Q: The target is an SCP2 sterol-binding domain-containing protein from Alphaproteobacteria, with this sequence: MPVDQLTDQVRQRVTYAGAFGGRIKLDLNGEGTILLDGASAPPQVSNDDADSDATVKMSMDTLRGLLDGTQDPTLAFMTGKIKVDGSMGYAMKLASLLEE

The starting minibinder is: SREEVKERMFEFLKTLPREELPELFAFHIEVLEAKIARAERRRSPKLERLKRLLARARELQEKSRAGPTEELKREMVDVVVAV

Predicted complex (target, then binder):
Amino acid sequence: MPVDQLTDQVRQRVTYAGAFGGRIKLDLNGEGTILLDGASAPPQVSNDDADSDATVKMSMDTLRGLLDGTQDPTLAFMTGKIKVDGSMGYAMKLASLLEE
Amino acid sequence: SREEVKERMFEFLKTLPREELPELFAFHIEVLEAKIARAERRRSPKLERLKRLLARARELQEKSRAGPTEELKREMVDVVVAV
């Protein structure tokens, strides 16, 4: 349920986004996975645990804060609240898409 | 504490590949522009400070392309934490 609600919010945020040519996997510290597939516009959002160009790890609380604007995304990167395996460029793209 | 936060942020910048520093600040500039737009709509007293931070972030981004010093990284931490 919490992962489903967060997934719906992420899908809502990318409704008007353009394609970005890759896949970004959001790992909620083992509590769930949200996949953003940027092959098309809008990017397709699912809970599939597929291969990705970047895996971005954060807590559910950090994701909530990014979505509601209470967590500055640059600060989150620089303090380790967001951990990246793969392309930092895709991770910053993810954070940009989540910006209110 | 604020000093512990700054130290973590400085450590992050030390490990970031140098070619990614300008991209990090391109990202932060977008964040600041969004905050400024919101501050304008709400007539926030923070608006002038945000504009100064934006101007400084743009300057630091440009300097980072020439190879960042430790002093530059400290300035970058200060710009981000001040938001």

A: Every structure here is computed, and every verdict on binding is a prediction from a modelled interface, not a measurement.

Q: What does L24→F + R65→K do? The binder's L24, in helix 2, rests against the target's M78, while R65, in helix 3, makes no lasting contact.

A: It is predicted to weaken binding greatly, so the starting design remains the current lead. No reliable placement emerges, and neither replacement can be singled out.

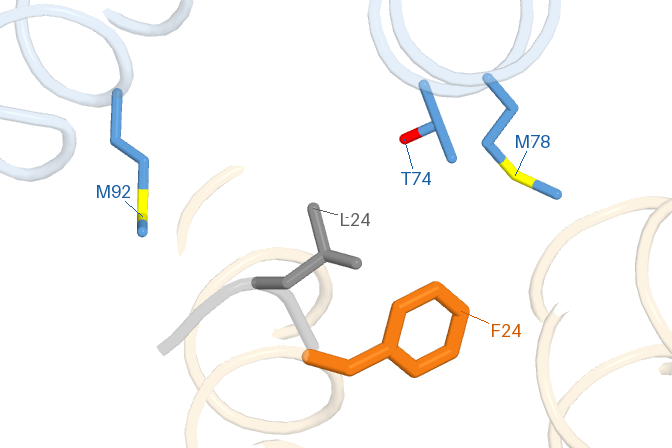
L24→F near the target's T74, M78 and M92, with the old side chain gray, the new one orange and target residues blue. Here and below, any dashes link polar atoms that lie close in one sampled model; only those that persist from model to model count as bonds in the text.

Q: What about M9→S + T15→S, in helix 1? M9 lies against the target's L75, M78 and T79, and T15 is off the interface.

A: The modelled interface improves, making this the current lead. S9 keeps only M78, and S15 stays clear of the target. A smaller side chain at 9 may let the helix settle closer, though the contacts alone don't explain the gain.

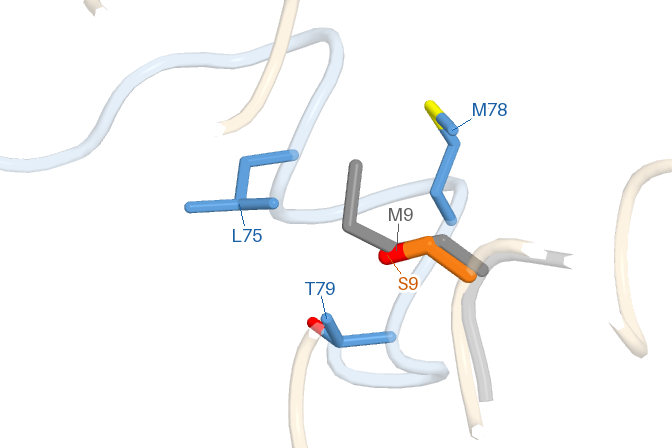
M9→S beside the target's L75, M78 and T79.

Q: How does E23→F + F27→E + R38→F fare, in helix 2? E23 grazes the target's M92, F27 covers P73, T74, F77, M92, A95 and S96, and R38 forms salt bridges with E99 and E100.

A: The calculation strongly disfavors it. F23 reaches the target's M88 and G89, but E27 keeps only M92 and F38 merely brushes E100. Putting a charge on a largely nonpolar patch and removing R38's salt bridges probably both hurt.

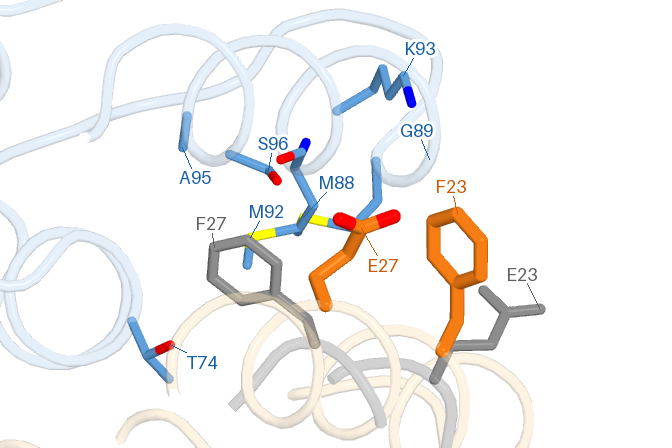
F27→E and E23→F with the target's T74, M88, G89, M92, A95 and S96.

Q: And E20→I + R38→E? The binder's E20, in helix 2, touches the target's M88, and R38 pairs with E99 and E100.

A: The modelled interface deteriorates sharply. Neither new side chain holds a contact. Reversing the charge at 38 likely turns attraction to the target's glutamates into repulsion, though losing the M88 contact may contribute.

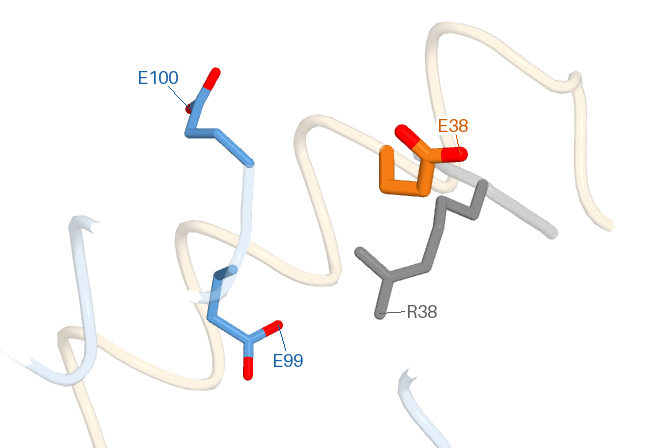
R38→E near the target's E99 and E100.

Q: Take L24→F + I36→V, in helix 2. In the current lead, L24 only skims the target's T74 and M92, and I36 has no steady contact.

A: This is predicted to strengthen binding and becomes the current lead. F24 nestles among the target's T74, F77, M78, M88 and M92, plausibly filling a hydrophobic hollow. V36 stays off the interface, and the binder's R38 gains a hydrogen bond to the target's E100 backbone. L24→F fared badly with R65→K on the starting design, so its effect seems to depend on context.

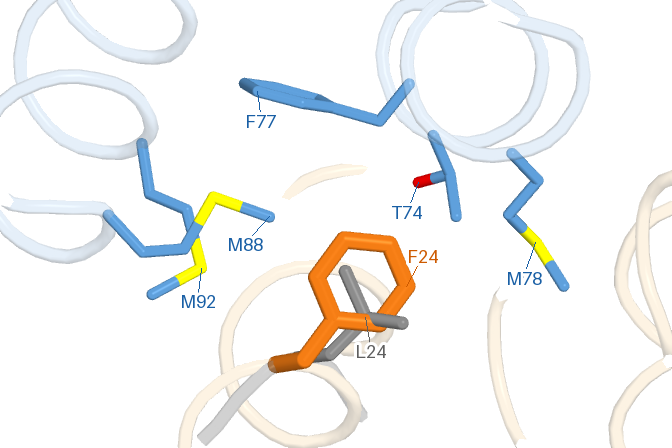
L24→F among the target's T74, F77, M78, M88 and M92.

Q: What happens with E23→R + F24→V + R38→E? E23 touches the target's M92, F24 fills that hollow, and R38 holds E99 and E100.

A: Predicted binding weakens severely, and the model cannot place the binder with confidence. Valine is probably too small for the hollow, and E38 would again face like charges.

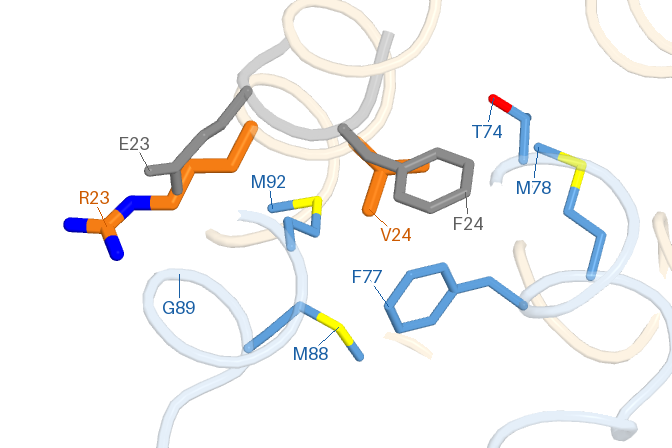
F24→V and E23→R near the target's T74, F77, M78, M88 and M92.

Q: How about L13→A + F24→Y? L13, in helix 1, leans on the target's M78, which F24 also touches.

A: The pair is heavily disfavored by the calculation, with no dependable binding position. Alanine would cover less of M78, and tyrosine's hydroxyl may be hard to accommodate in nonpolar surroundings.

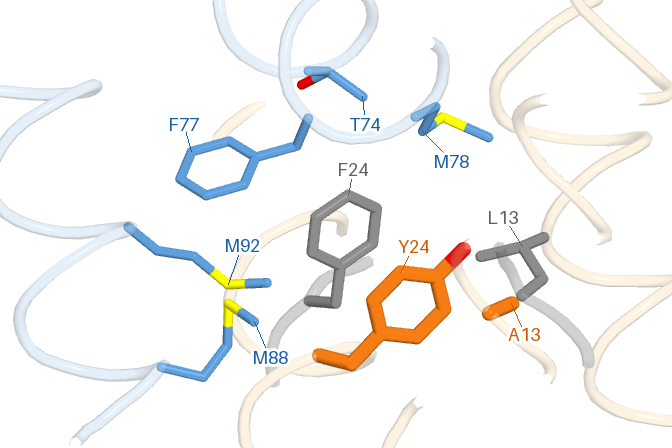
F24→Y and L13→A near the target's T74, F77, M78, M88 and M92.

Q: Consider F24→T + F27→Y + E30→I, in helix 2. F24 occupies the hollow, F27 spans the target's P73, T74, F77, M92 and A95, and E30 grazes S96.

A: The modelled interface deteriorates greatly. T24 loses touch with the target, Y27 shifts to M88, G89 and M92, and I30 still only grazes S96. Altering both rings seems to unseat the helix.

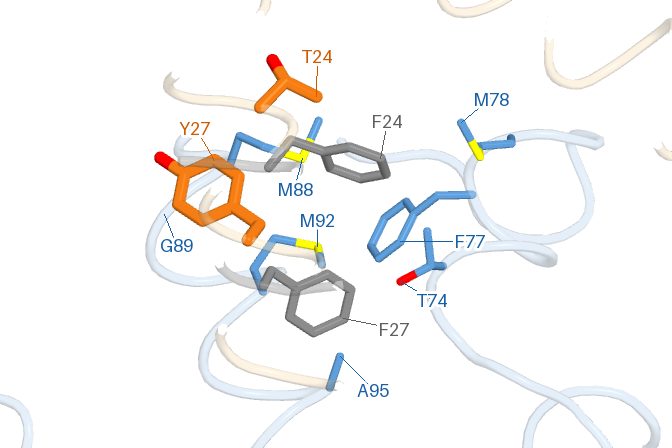
F27→Y and F24→T with the target's T74, F77, M78, M88, G89, M92 and A95.

Q: What of S9→F + V80→I? S9 touches the target's M78, and the binder's V80, in helix 4, sits against T74, L75 and M78.

A: Together they are predicted to weaken binding drastically, leaving the placement uncertain. Both add bulk against the same target helix, so crowding is a plausible cause.

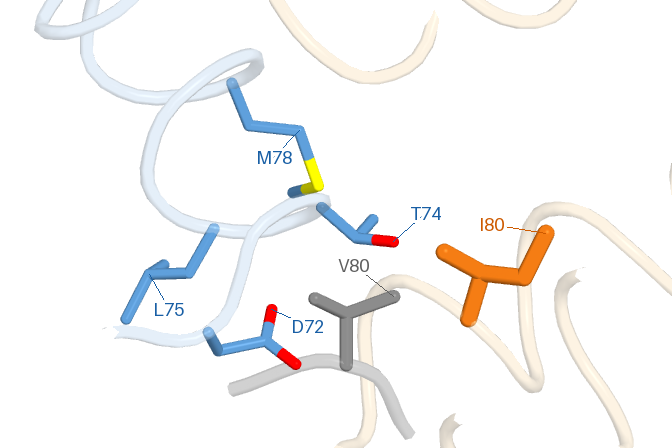
V80→I near the target's D72, T74, L75 and M78.

Q: And E11→N + F25→Q + A34→L? E11 in helix 1 and F25 in helix 2 make no steady contact, while A34, also in helix 2, brushes the target's E99.

A: The calculation favors this candidate, which becomes the current lead. N11 and Q25 stay off the interface, while L34 lies against the target's E99 and E100, probably along their side-chain carbons. The binder's V31 and K35 also meet E99, and E30 hydrogen-bonds to S96, although H28 and R38 lose their hydrogen bonds to T74 and E100. Broader coverage here may explain the gain, but no replacement is isolated.

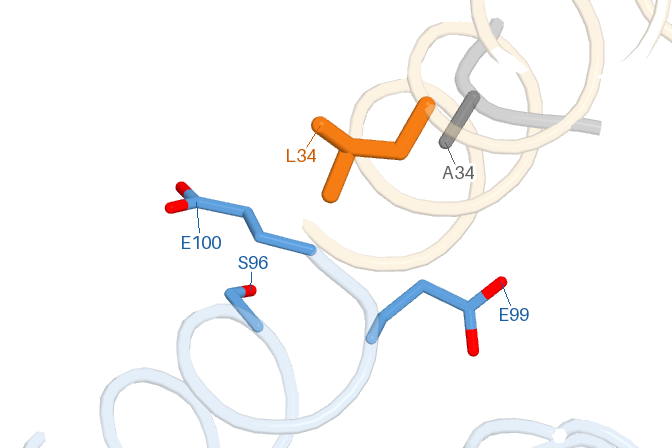
A34→L beside the target's S96, E99 and E100.

Q: What does S9→F + F12→D do, in helix 1? S9 touches the target's M78, and F12 rests on F77, M78 and M88.

A: The modelled interface deteriorates badly, with no trustworthy arrangement. Aspartate would put a charge against hydrophobic side chains, and F9 may be too bulky.

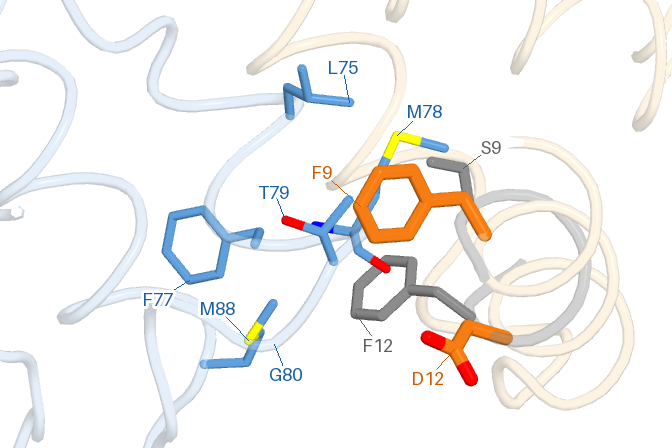
S9→F and F12→D, laid onto the earlier design's pose, near the target's L75, F77, M78, T79 and M88.

Q: How does S9→Q + F24→Y compare? S9 meets the target's M78, and F24 contacts T74, F77, M78 and M88.

A: Predicted binding is far weaker, and the binder again finds no settled position. The hydroxyl at 24 is a recurring suspect, though the longer, polar Q9 could share the blame.

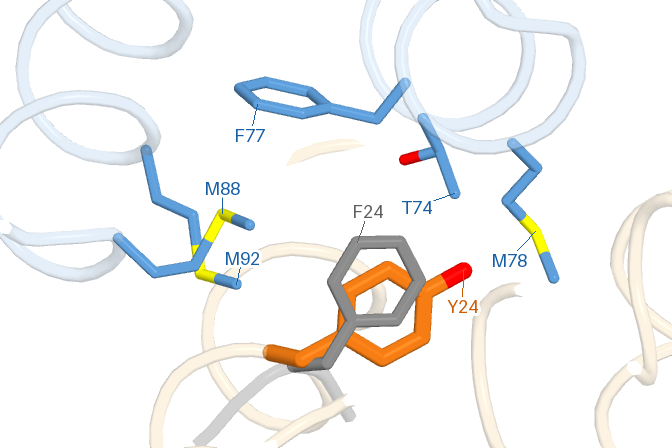
F24→Y near the target's T74, F77, M78, M88 and M92.

Q: What about F12→Y + F24→Y? Both rings touch the target's F77, M78 and M88, and F24 also reaches T74.

A: This is strongly disfavored by the calculation. Both tyrosines lose M88, and Y24 also loses F77. Since the only additions are hydroxyls, at least one site appears to want a plain nonpolar ring.

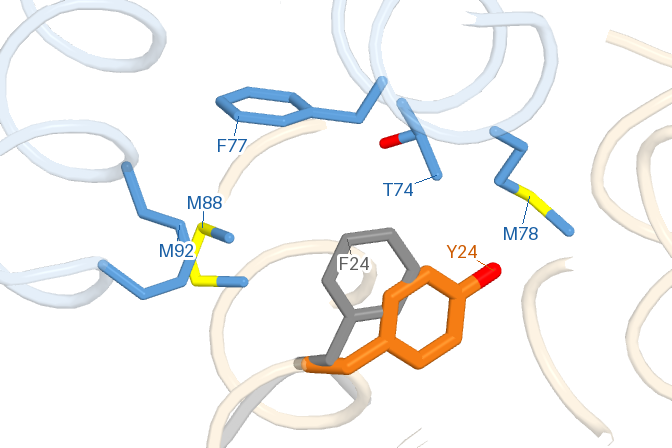
F24→Y with the target's T74, F77, M78, M88 and M92.

Q: Take V5→T + F12→K + F27→Q. V5, in helix 1, skims the target's L75 and T79, F12 rests on F77, M78 and M88, and F27 covers the patch between P73 and A95.

A: It is predicted to weaken binding substantially. T5 behaves like valine, but K12 loses M88 and Q27 retains only M92. The binder's E23 gains contacts with the target's M88 and G89, while V31 and L34 leave E99. Polar chains probably cannot match the rings' broad hydrophobic faces.

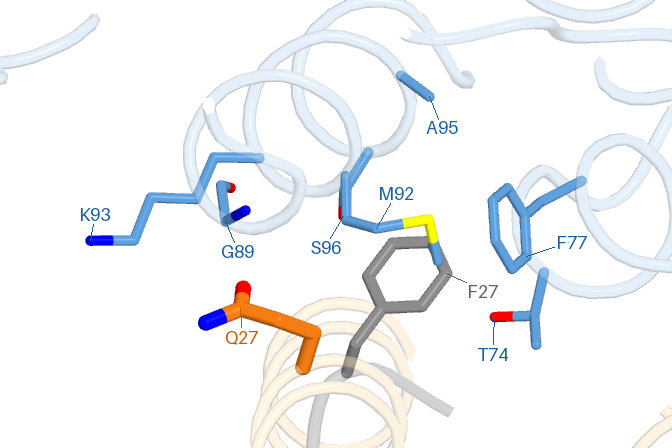
F27→Q near the target's T74, F77, M92, A95 and S96.

Q: And R8→G + E23→L + V80→T? R8, in helix 1, hydrogen-bonds to the target's T79 backbone, E23 touches M92, and V80 meets T74, L75 and M78.

A: Predicted binding is essentially unchanged, and the current lead stays. G8 loses the hydrogen bond and L23 only grazes M92, while T80, shaped like valine, keeps the same neighbors. The lost contacts seem dispensable, unless opposing effects cancel.

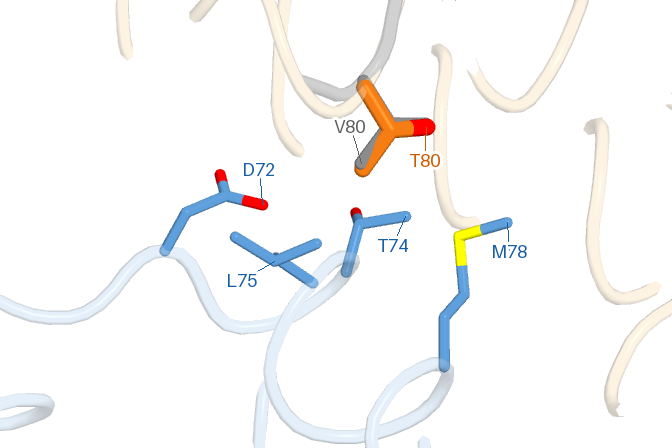
V80→T beside the target's D72, T74, L75 and M78.

Q: How does V5→I + F27→Y + E30→R fare? V5 skims the target's L75 and T79, F27 covers P73, T74, F77, M92 and A95, and E30 hydrogen-bonds to S96.

A: The modelled interface deteriorates by a wide margin. I5 changes little, Y27 loses P73, and R30 makes no steady contact. The added hydroxyl, the missing bond to S96, or both may be responsible.

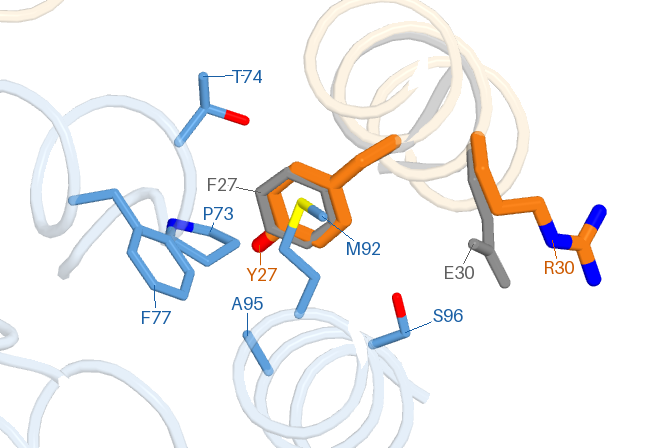
F27→Y and E30→R near the target's P73, T74, F77, M92, A95 and S96.

Q: What happens with L13→F + E20→D + V31→A? L13 touches the target's M78, E20 grazes M88, and V31, in helix 2, sits against P73 and E99.

A: The calculation disfavors it, though less severely. F13 and D20 keep their predecessors' contacts, but A31 only brushes T74 and E99. The binder's E30, L34 and K35 also lose contacts, suggesting that valine helps seat this stretch of helix.

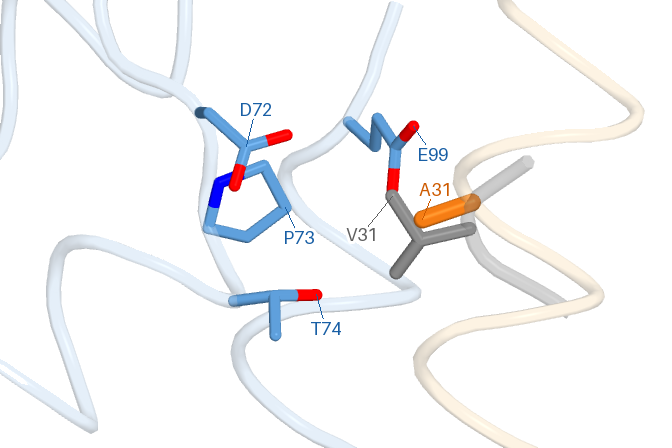
V31→A near the target's D72, P73, T74 and E99.

Q: And S9→L + F27→D? S9 touches the target's M78, and F27 covers P73, T74, F77, M92 and A95.

A: These are predicted to weaken binding greatly. L9 adds L75, but D27 keeps only M92. The binder's E30 trades the target's S96 for a salt bridge with K93, and V31 leaves P73 and E99 for S96. Without the ring, helix 2 appears to slip.

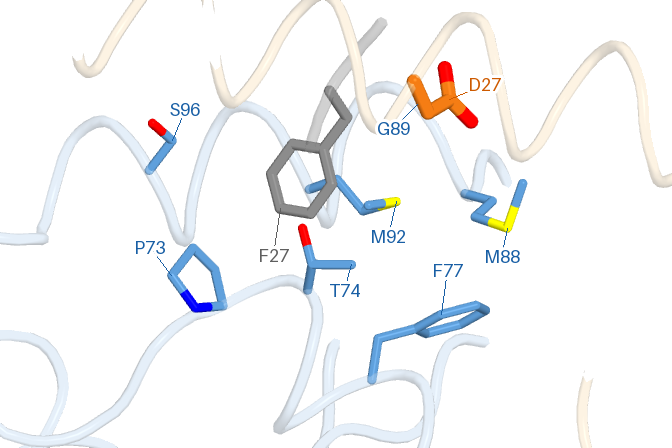
F27→D with the target's P73, T74, F77, M92 and S96.

Q: Which design comes out best?

A: The one carrying M9→S + T15→S, L24→F + I36→V and E11→N + F25→Q + A34→L. It is predicted to bind far more strongly than the start, with a confidently modelled interface. Its sequence is: SREEVKERSFNFLKSLPREELPEFQAFHIEVLELKVARAERRRSPKLERLKRLLARARELQEKSRAGPTEELKREMVDVVVAV

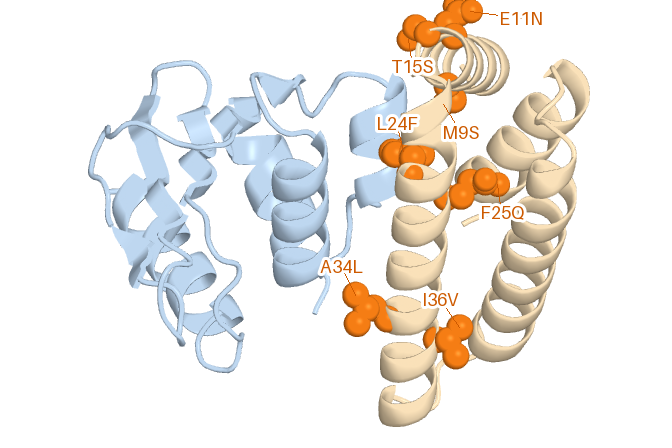
The whole final complex, with the target pale blue, the binder pale orange and side chains that differ from the start as orange spheres.

Q: What does this target want from a binder?

A: The predictions favor phenylalanines at binder positions 12, 24 and 27, covering the target's largely hydrophobic surface around P73, T74, F77, M78, M88, M92 and A95. Around the target's M78, they favor a small S9, a nonpolar L13 and a valine-sized residue at 80. Farther along helix 2, the favored design sets V31 and L34 against the target's E99, hydrogen-bonds E30 to S96, and pairs positively charged K35 with D72 and E99, and R38 with E99.

They disfavor smaller, polar or charged substitutes for the phenylalanines, even tyrosine, along with an acid at 38, alanine at 31 and probably bulk at 9. Because replacements always come in groups, each single-position preference is an inference.